Mutating a minibinder against a glyoxalase-like protein

The target is a glyoxalase-like domain-containing protein from Actinomycetes.

Target sequence: MAEREKGPAFRQVVLDCVDVRALAEFYRRLLVWNYRPGDELPRSGADDKDWLVLRNPDGGAQLAFQQVDRLEEASWPDAEPVPQQLHLDLTVDSVEELDVQHARVLELGGRLRLDRSEDPEEPLRVYVDPAGHPFCVFVV

Starting binder: GRYGFSPEQEADAEEFLRKARRARSPEELRALQREYAEALRERGFDVYFVYDRDNNLVDVRPRSDFRR

Backbone model:
């Protein structure tokens, strides 16, 4: 078997946010992922982390969160005033699960931007997370 | 027209939005949206719904206007 050309390993996507703990908690709960060791919520005292990492318990790529002083929320699906550069895609197996996850996203602090859940070809919703990053949830 | 709606489709969309904004519950809103979307689908036309930062329904657009 011929060896495949080697590239760098893909480690994680990094999301900028003003409040890294709040955003990391949103995705930890939504994705049911775990903090990397040492990044867990402190039991007491100040939470002074400016960088956090979430790991998928099944392995693979991670999410990381980087503190910034200011961040504007993307206006997607509109290009103005703040065009998106990136978004996350999350999948579910059925329309029923799409609705279950919709309730979870709202409960966790996400906000709905676009609802195409009635589309028979690709049922989908677009949200923004608490830091204003867009993401889709759709049926595969 | 706006986002590729015909003038008639645009007027129809504006009437739908006026009704939807007066919905008294999330359940009533979803029912209005489903009814509107199903009526358009029967005529071969699909749409999606857009919300503002305060979670208010603010627009409806043709499916072809949005790509994931």
């Amino acid at each position: 078997m011929a060896e495949r050309e080697k590239g760098p390993a893909f480690r994680q996507v990094v999301l900028d946010c003003v409040d890294v703990r709040a955003l990391a908690e949103f995705y930890r709960r939504l994705l049911v992922w775990n903090y990397r060791p040492g990044d867990e919520l402190p039991r007491s005292g100040a939470d002074d982390k400016d960088w956090l990492v979430l790991r998928n318990p099944d392995g693979g790529a991670q999410l990381a969160f980087q503190q910034v002083d200011r961040l504007e929320e993307a206006s997607w699906p509109d290009a103005e005033p703040v065009p998106q550069q990136l978004h996350l895609d999350l999948t579910v197996d059925s329309v029923e699960e799409l609705d279950v996850q919709h309730a979870r996203v709202l409960e966790l602090g996400g906000r709905l931007r676009l609802d195409r859940s009635e589309d028979p070809e690709e049922p989908l919703r677009v949200y923004v997370d608490p830091a204003g990053h867009p993401f889709c949830v759709f049926v595969v | 027209g706006r986002y590729g709606f015909s003038p008639e489709q645009e007027a129809d969309a504006e009437e739908f939005l006026r009704k939807a904004r007066r919905a008294r519950s999330p359940e009533e809103l979803r029912a209005l949206q489903r009814e509107y979307a199903e009526a358009l689908r029967e005529r071969g036309f699909d749409v999606y719904f857009v919300y503002d930062r305060d979670n208010n329904l603010v627009d409806v657009r043709p499916r072809s206007d949005f790509r994931r």

Every structure and binding change described here is a computational prediction, not an experimental observation.

1. The starting binder, our first parent, gets V50Q and R63Q. V50, on its first strand, grazes target P77 and R113. Its loop residue R63 forms salt bridges with target D119 and E121 but lies against the similarly charged R116. Looking at the pair, the predicted binding verdict is unfavorable. The variant has no reliable placement on the target, and neither mutation can be singled out.

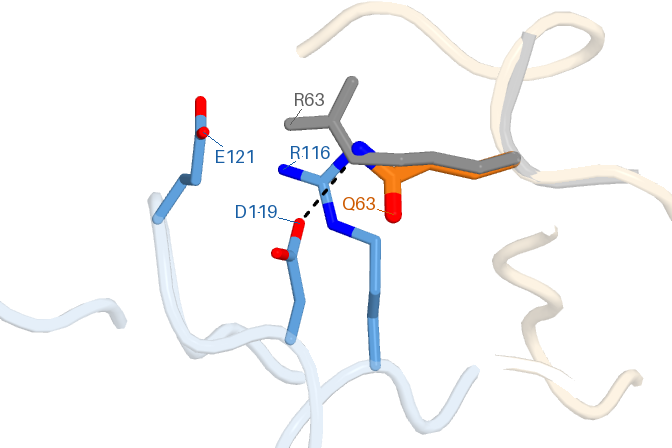
R63Q, with the old side chain in gray, the new one in orange, and target R116, D119 and E121 in blue. In every panel, a dashed line is a polar contact in that particular model; the discussion ignores those that don't recur across predictions.

2. This round tries N55I and R68W. Binder loop residue N55 brushes target L112, while the terminal R68 rests on target L124, C136 and F138 and pairs with D89 and E122. All told, the variant is predicted to bind far more weakly. No clear bound arrangement emerges, possibly because tryptophan cannot replace arginine's salt bridges.

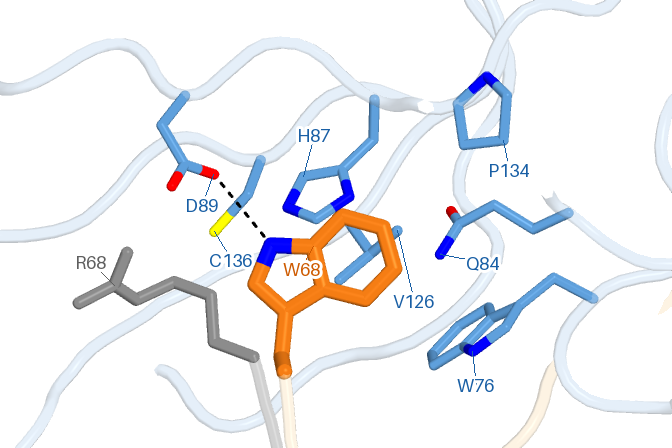
R68W among target residues including W76, H87, D89 and C136.

3. Next come R41K and F66M. R41, on the binder's second helix, hydrogen-bonds to the backbone of target E118. The binder's F66 reaches from a loop into target W76, P77, L114, L124 and V126. With both mutations, binding is expected to decrease sharply relative to the parent. The new contacts are uncertain. That hydrophobic patch may prefer a rigid ring to flexible methionine, though R41K could also contribute.

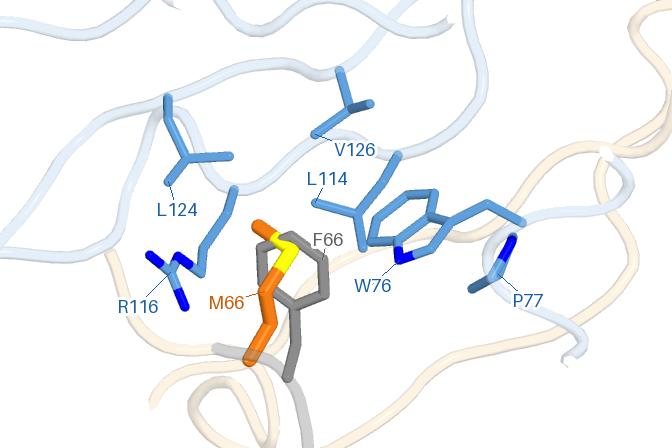
F66M beside target W76, P77, L114, L124 and V126.

4. R63S alone replaces the binder arginine lying among target R116, D119 and E121. When it is introduced into the parent, predicted binding improves, and the variant becomes the new parent. S63 hydrogen-bonds to target D119 and, through its backbone, to R116, while binder R41 gains a salt bridge with target E118. Serine probably relieves charge repulsion while keeping a short polar link.

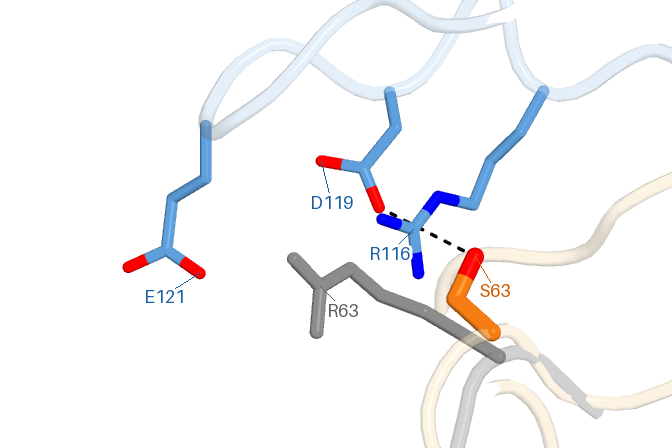
R63S with target R116, D119 and E121.

5. F49L and N55Q alter a binder strand residue that pairs backbone to backbone with target D115, and the loop residue that skims target L112. When you put both into the binder, predicted affinity rises, so both carry forward. L49 keeps the backbone bond, and Q55 lies against target R111 and hydrogen-bonds to the L112 backbone. Binder Q33 also picks up target D115 and E118. Glutamine's extra reach may help, but the gain belongs to the pair.

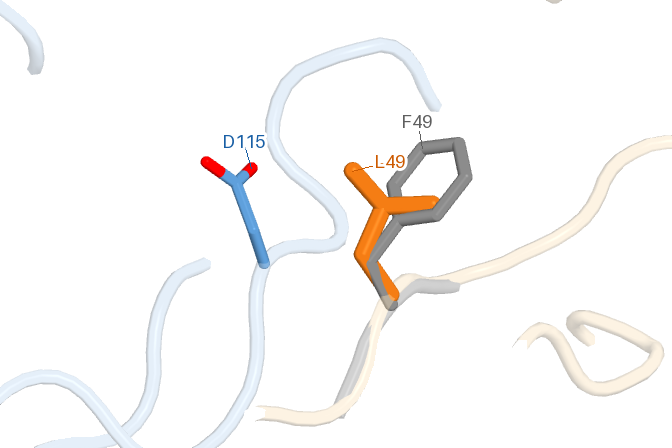
F49L next to target D115.

6. The binder is changed by D46T and L49R. Its loop residue D46 sits near another acid, target D119, and its L49 holds the backbone bond to target D115. What follows for predicted binding is severe impairment. T46 makes only glancing contact, while R49 keeps the backbone bond and adds a salt bridge to target E118. Binder Q33, however, loses target D115 and E118, so the new bridge may come at the expense of more useful contacts.

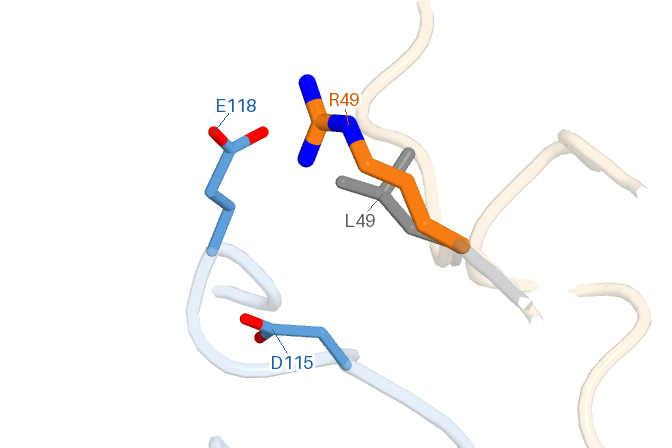
L49R with target D115 and E118.

7. A37Y and R61Y add two tyrosines. A37, on the binder's second helix, nestles against target E118, and R61, on its second strand, forms a salt bridge with target D78. For this pair, the computed verdict is strongly unfavorable. The variant finds no dependable position. Tyrosine might crowd the space alanine fills, but that cannot be separated from the change at 61.

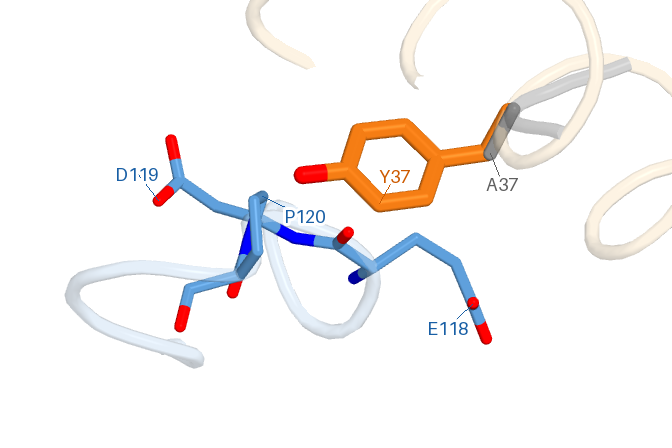
A37Y, laid onto the parent's pose, near target E118, D119 and P120.

8. Here the mutations are Q33K and S63A. Binder Q33, on the second helix, hydrogen-bonds to target D115 and leans on E118, while binder S63 bonds to target R116 and D119. Altogether, the variant is modelled as binding much more weakly. K33 forms a salt bridge with target D115, but A63 hardly reaches R116, and binder F66 loses its contact with target P77 and its backbone bond to R116. Serine's hydroxyl may help hold this loop in place.

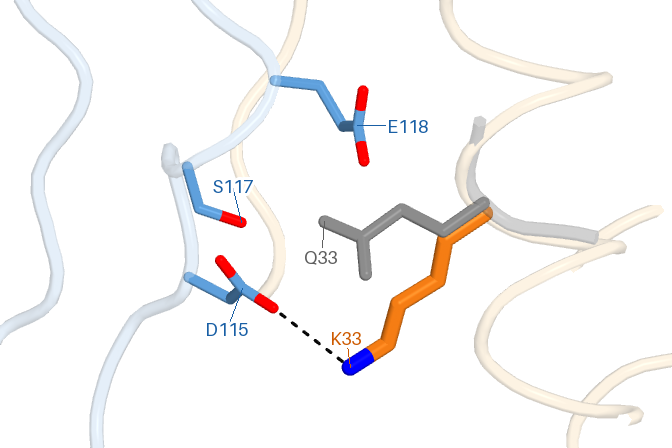
Q33K with target D115, S117 and E118.

9. This round pairs R30F with F66V. R30, on the binder's second helix, lies near the positive target R125, and binder F66 covers the hydrophobic patch around target L114. Once both are in place, binding is expected to fall far below the parent's. No trustworthy complex results. Valine is plausibly too short to cover the patch, although F66 has again been changed alongside another residue.

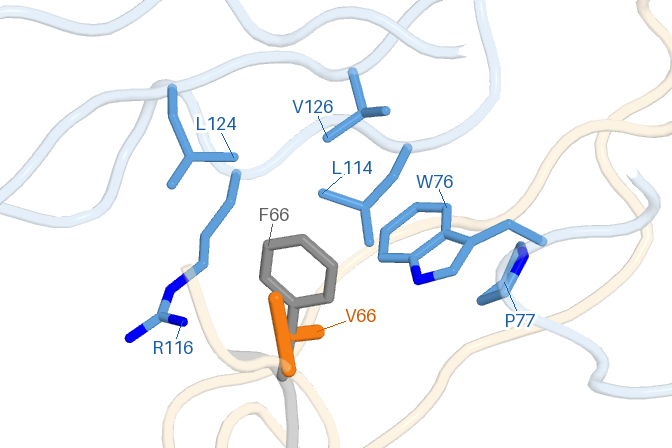
F66V with target W76, P77, L114, L124 and V126.

10. Y48E and R68K replace the binder's first-strand tyrosine, which lies on target L114 and R116, and the arginine bridging target D89 and E122. When they enter the parent, predicted binding is greatly weakened. E48 keeps both neighbors and adds a salt bridge to target R116, but K68 holds no lasting contact and binder S63 loses its hydrogen bonds. Positive charge alone seems insufficient at 68, where arginine's broad, flat tip may matter.

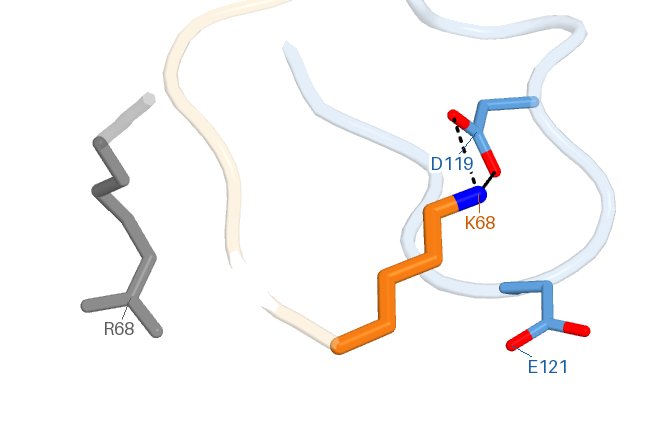
R68K, with the parent laid onto the new pose, near target D119 and E121.

11. R61Y now comes alone, removing the binder's salt bridge to target D78. When you put it in, computed affinity falls steeply, and the binder's placement becomes uncertain. This mutation therefore does harm without A37Y. The contacts do not establish why, though a bulky ring may fit poorly here.

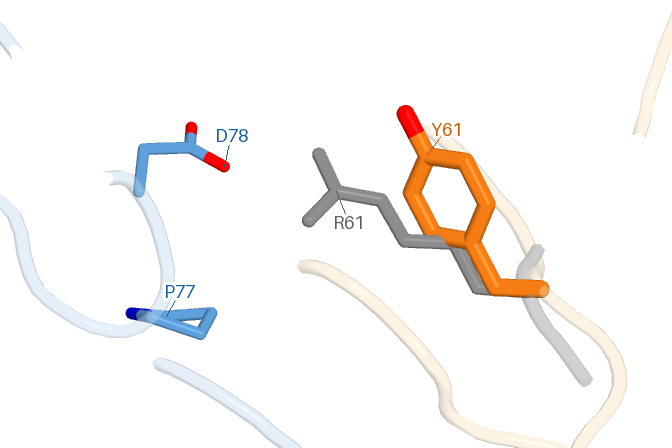
R61Y, laid onto the parent's pose, beside target P77 and D78.

12. The binder is changed by Y48V and Q55M. Its Y48 rests on target L114 and R116, and its Q55 engages target R111 and the L112 backbone. What follows is a large predicted loss of binding, with no convincing bound structure. Valine offers less surface than tyrosine, and methionine lacks glutamine's hydrogen-bonding amide, so either could be responsible.

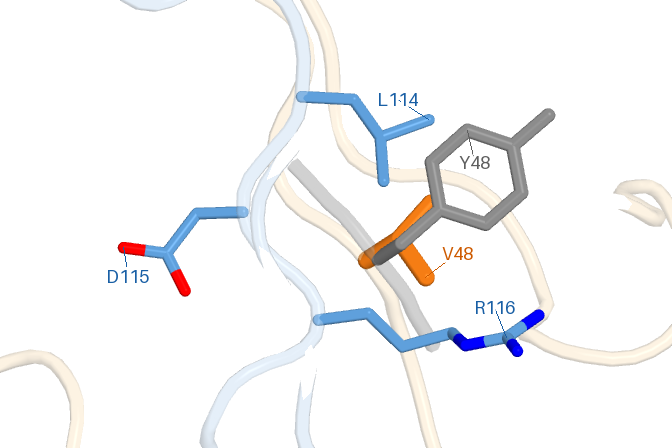
Y48V with target L114, D115 and R116.

13. V50E and R67K alter two lightly engaged binder residues: V50 just reaches target R113, and loop residue R67 skims target W76. Looking at these mutations, the predicted verdict is favorable, making this variant the parent. K67 still only brushes target W76, E50 sits near the like-charged target D78, and binder R61 loses its bridge to D78. Meanwhile, binder Q33 gains a hydrogen bond to target S117, and binder L49 settles against target D115. A small shift in fit may help, but the mutated residues' own contacts do not explain the gain.

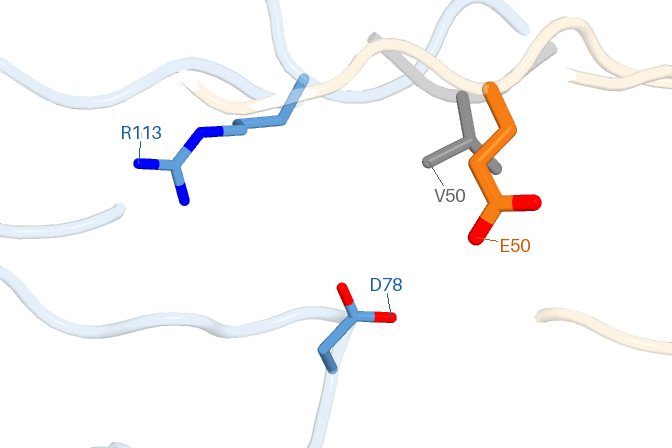
V50E near target D78 and R113.

14. R21A trims a residue on the binder's first helix that has no persistent target contact. All told, the variant is predicted to bind about the same, and the parent stays. Alanine makes no steady contact either, which probably explains the indifference.

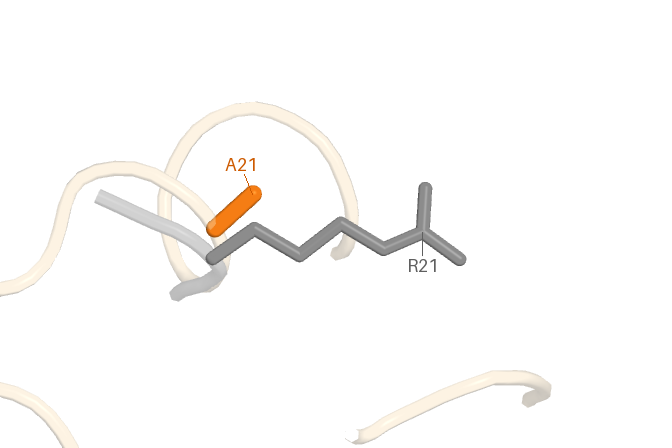
R21A, with no target residue close enough to draw.

15. Y48I alone swaps the binder ring lying on target L114 and R116 for a branched side chain. Once this variant is considered, binding is expected to decrease greatly relative to the parent. Its position on the target is unresolved. Hydrophobicity alone appears inadequate, and a preference for tyrosine's flat ring would also fit the glutamate and valine results.

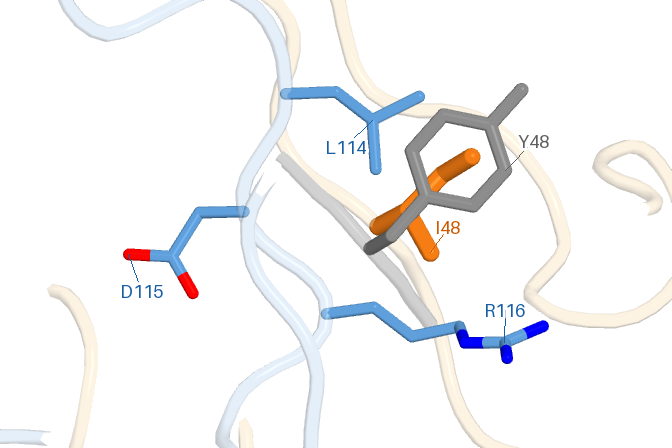
Y48I with target L114, D115 and R116.

16. S63R and K67R restore two starting residues. Binder S63 hydrogen-bonds to target R116 and D119, while binder K67 grazes target W76. When the arginines are reintroduced, predicted binding is much weakened, and no well-defined complex emerges. Renewed repulsion from target R116 would agree with round 4, though K67R may share the blame.

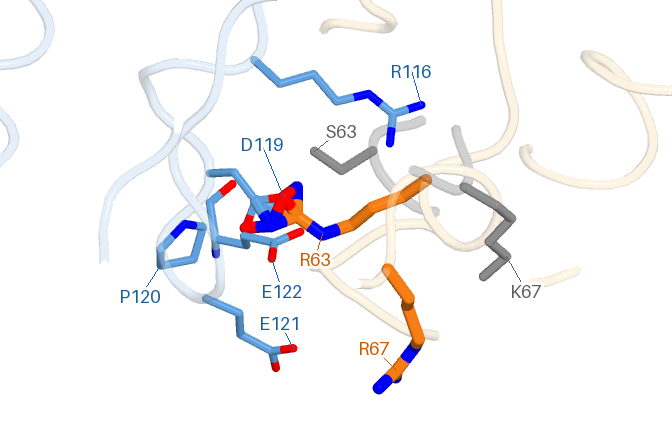
S63R and K67R with target R116, D119, P120, E121 and E122.

The best design comes from round 13. It carries F49L, V50E, N55Q, R63S and R67K, and is predicted to bind far better than the start, with a well-defined interface.

Final binder: GRYGFSPEQEADAEEFLRKARRARSPEELRALQREYAEALRERGFDVYLEYDRDQNLVDVRPSSDFKR

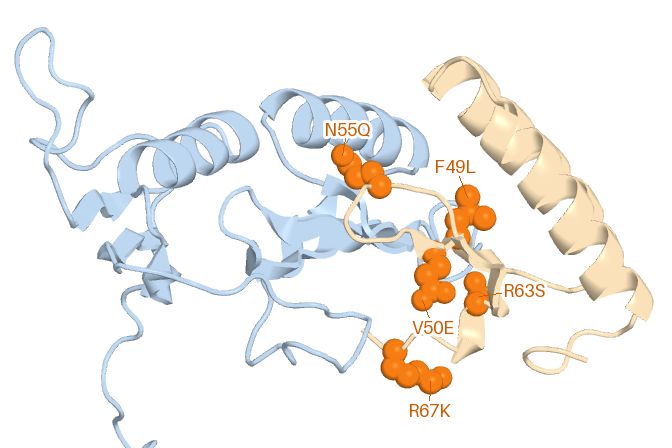
The final complex, with the target in pale blue, the binder in pale orange, and side chains that differ from the start as orange spheres.

The predictions favor a binder strand whose backbone pairs with target D115 and R113 at positions 49 and 51, with tyrosines at 48 and 51 lying on the neighboring side chains. They also favor phenylalanine at binder position 66 for the hydrophobic patch and arginine at 68 for target D89 and E122, although both readings rest on paired mutations. Around these, the preferred binder has a small, polar serine at 63, a glutamine at 55 long enough to reach the target's backbone, and a helix presenting R30, Q33, R34, a compact A37 and R41 toward target E118.

In the binder, the predictions argue against branched aliphatic residues at 48, arginine at 63, tyrosine at 61 and giving up the ring at 66. They also caution against chasing salt bridges at the cost of existing contacts: the variants with new bridges from binder positions 33, 48 and 49 are all expected to bind far more weakly.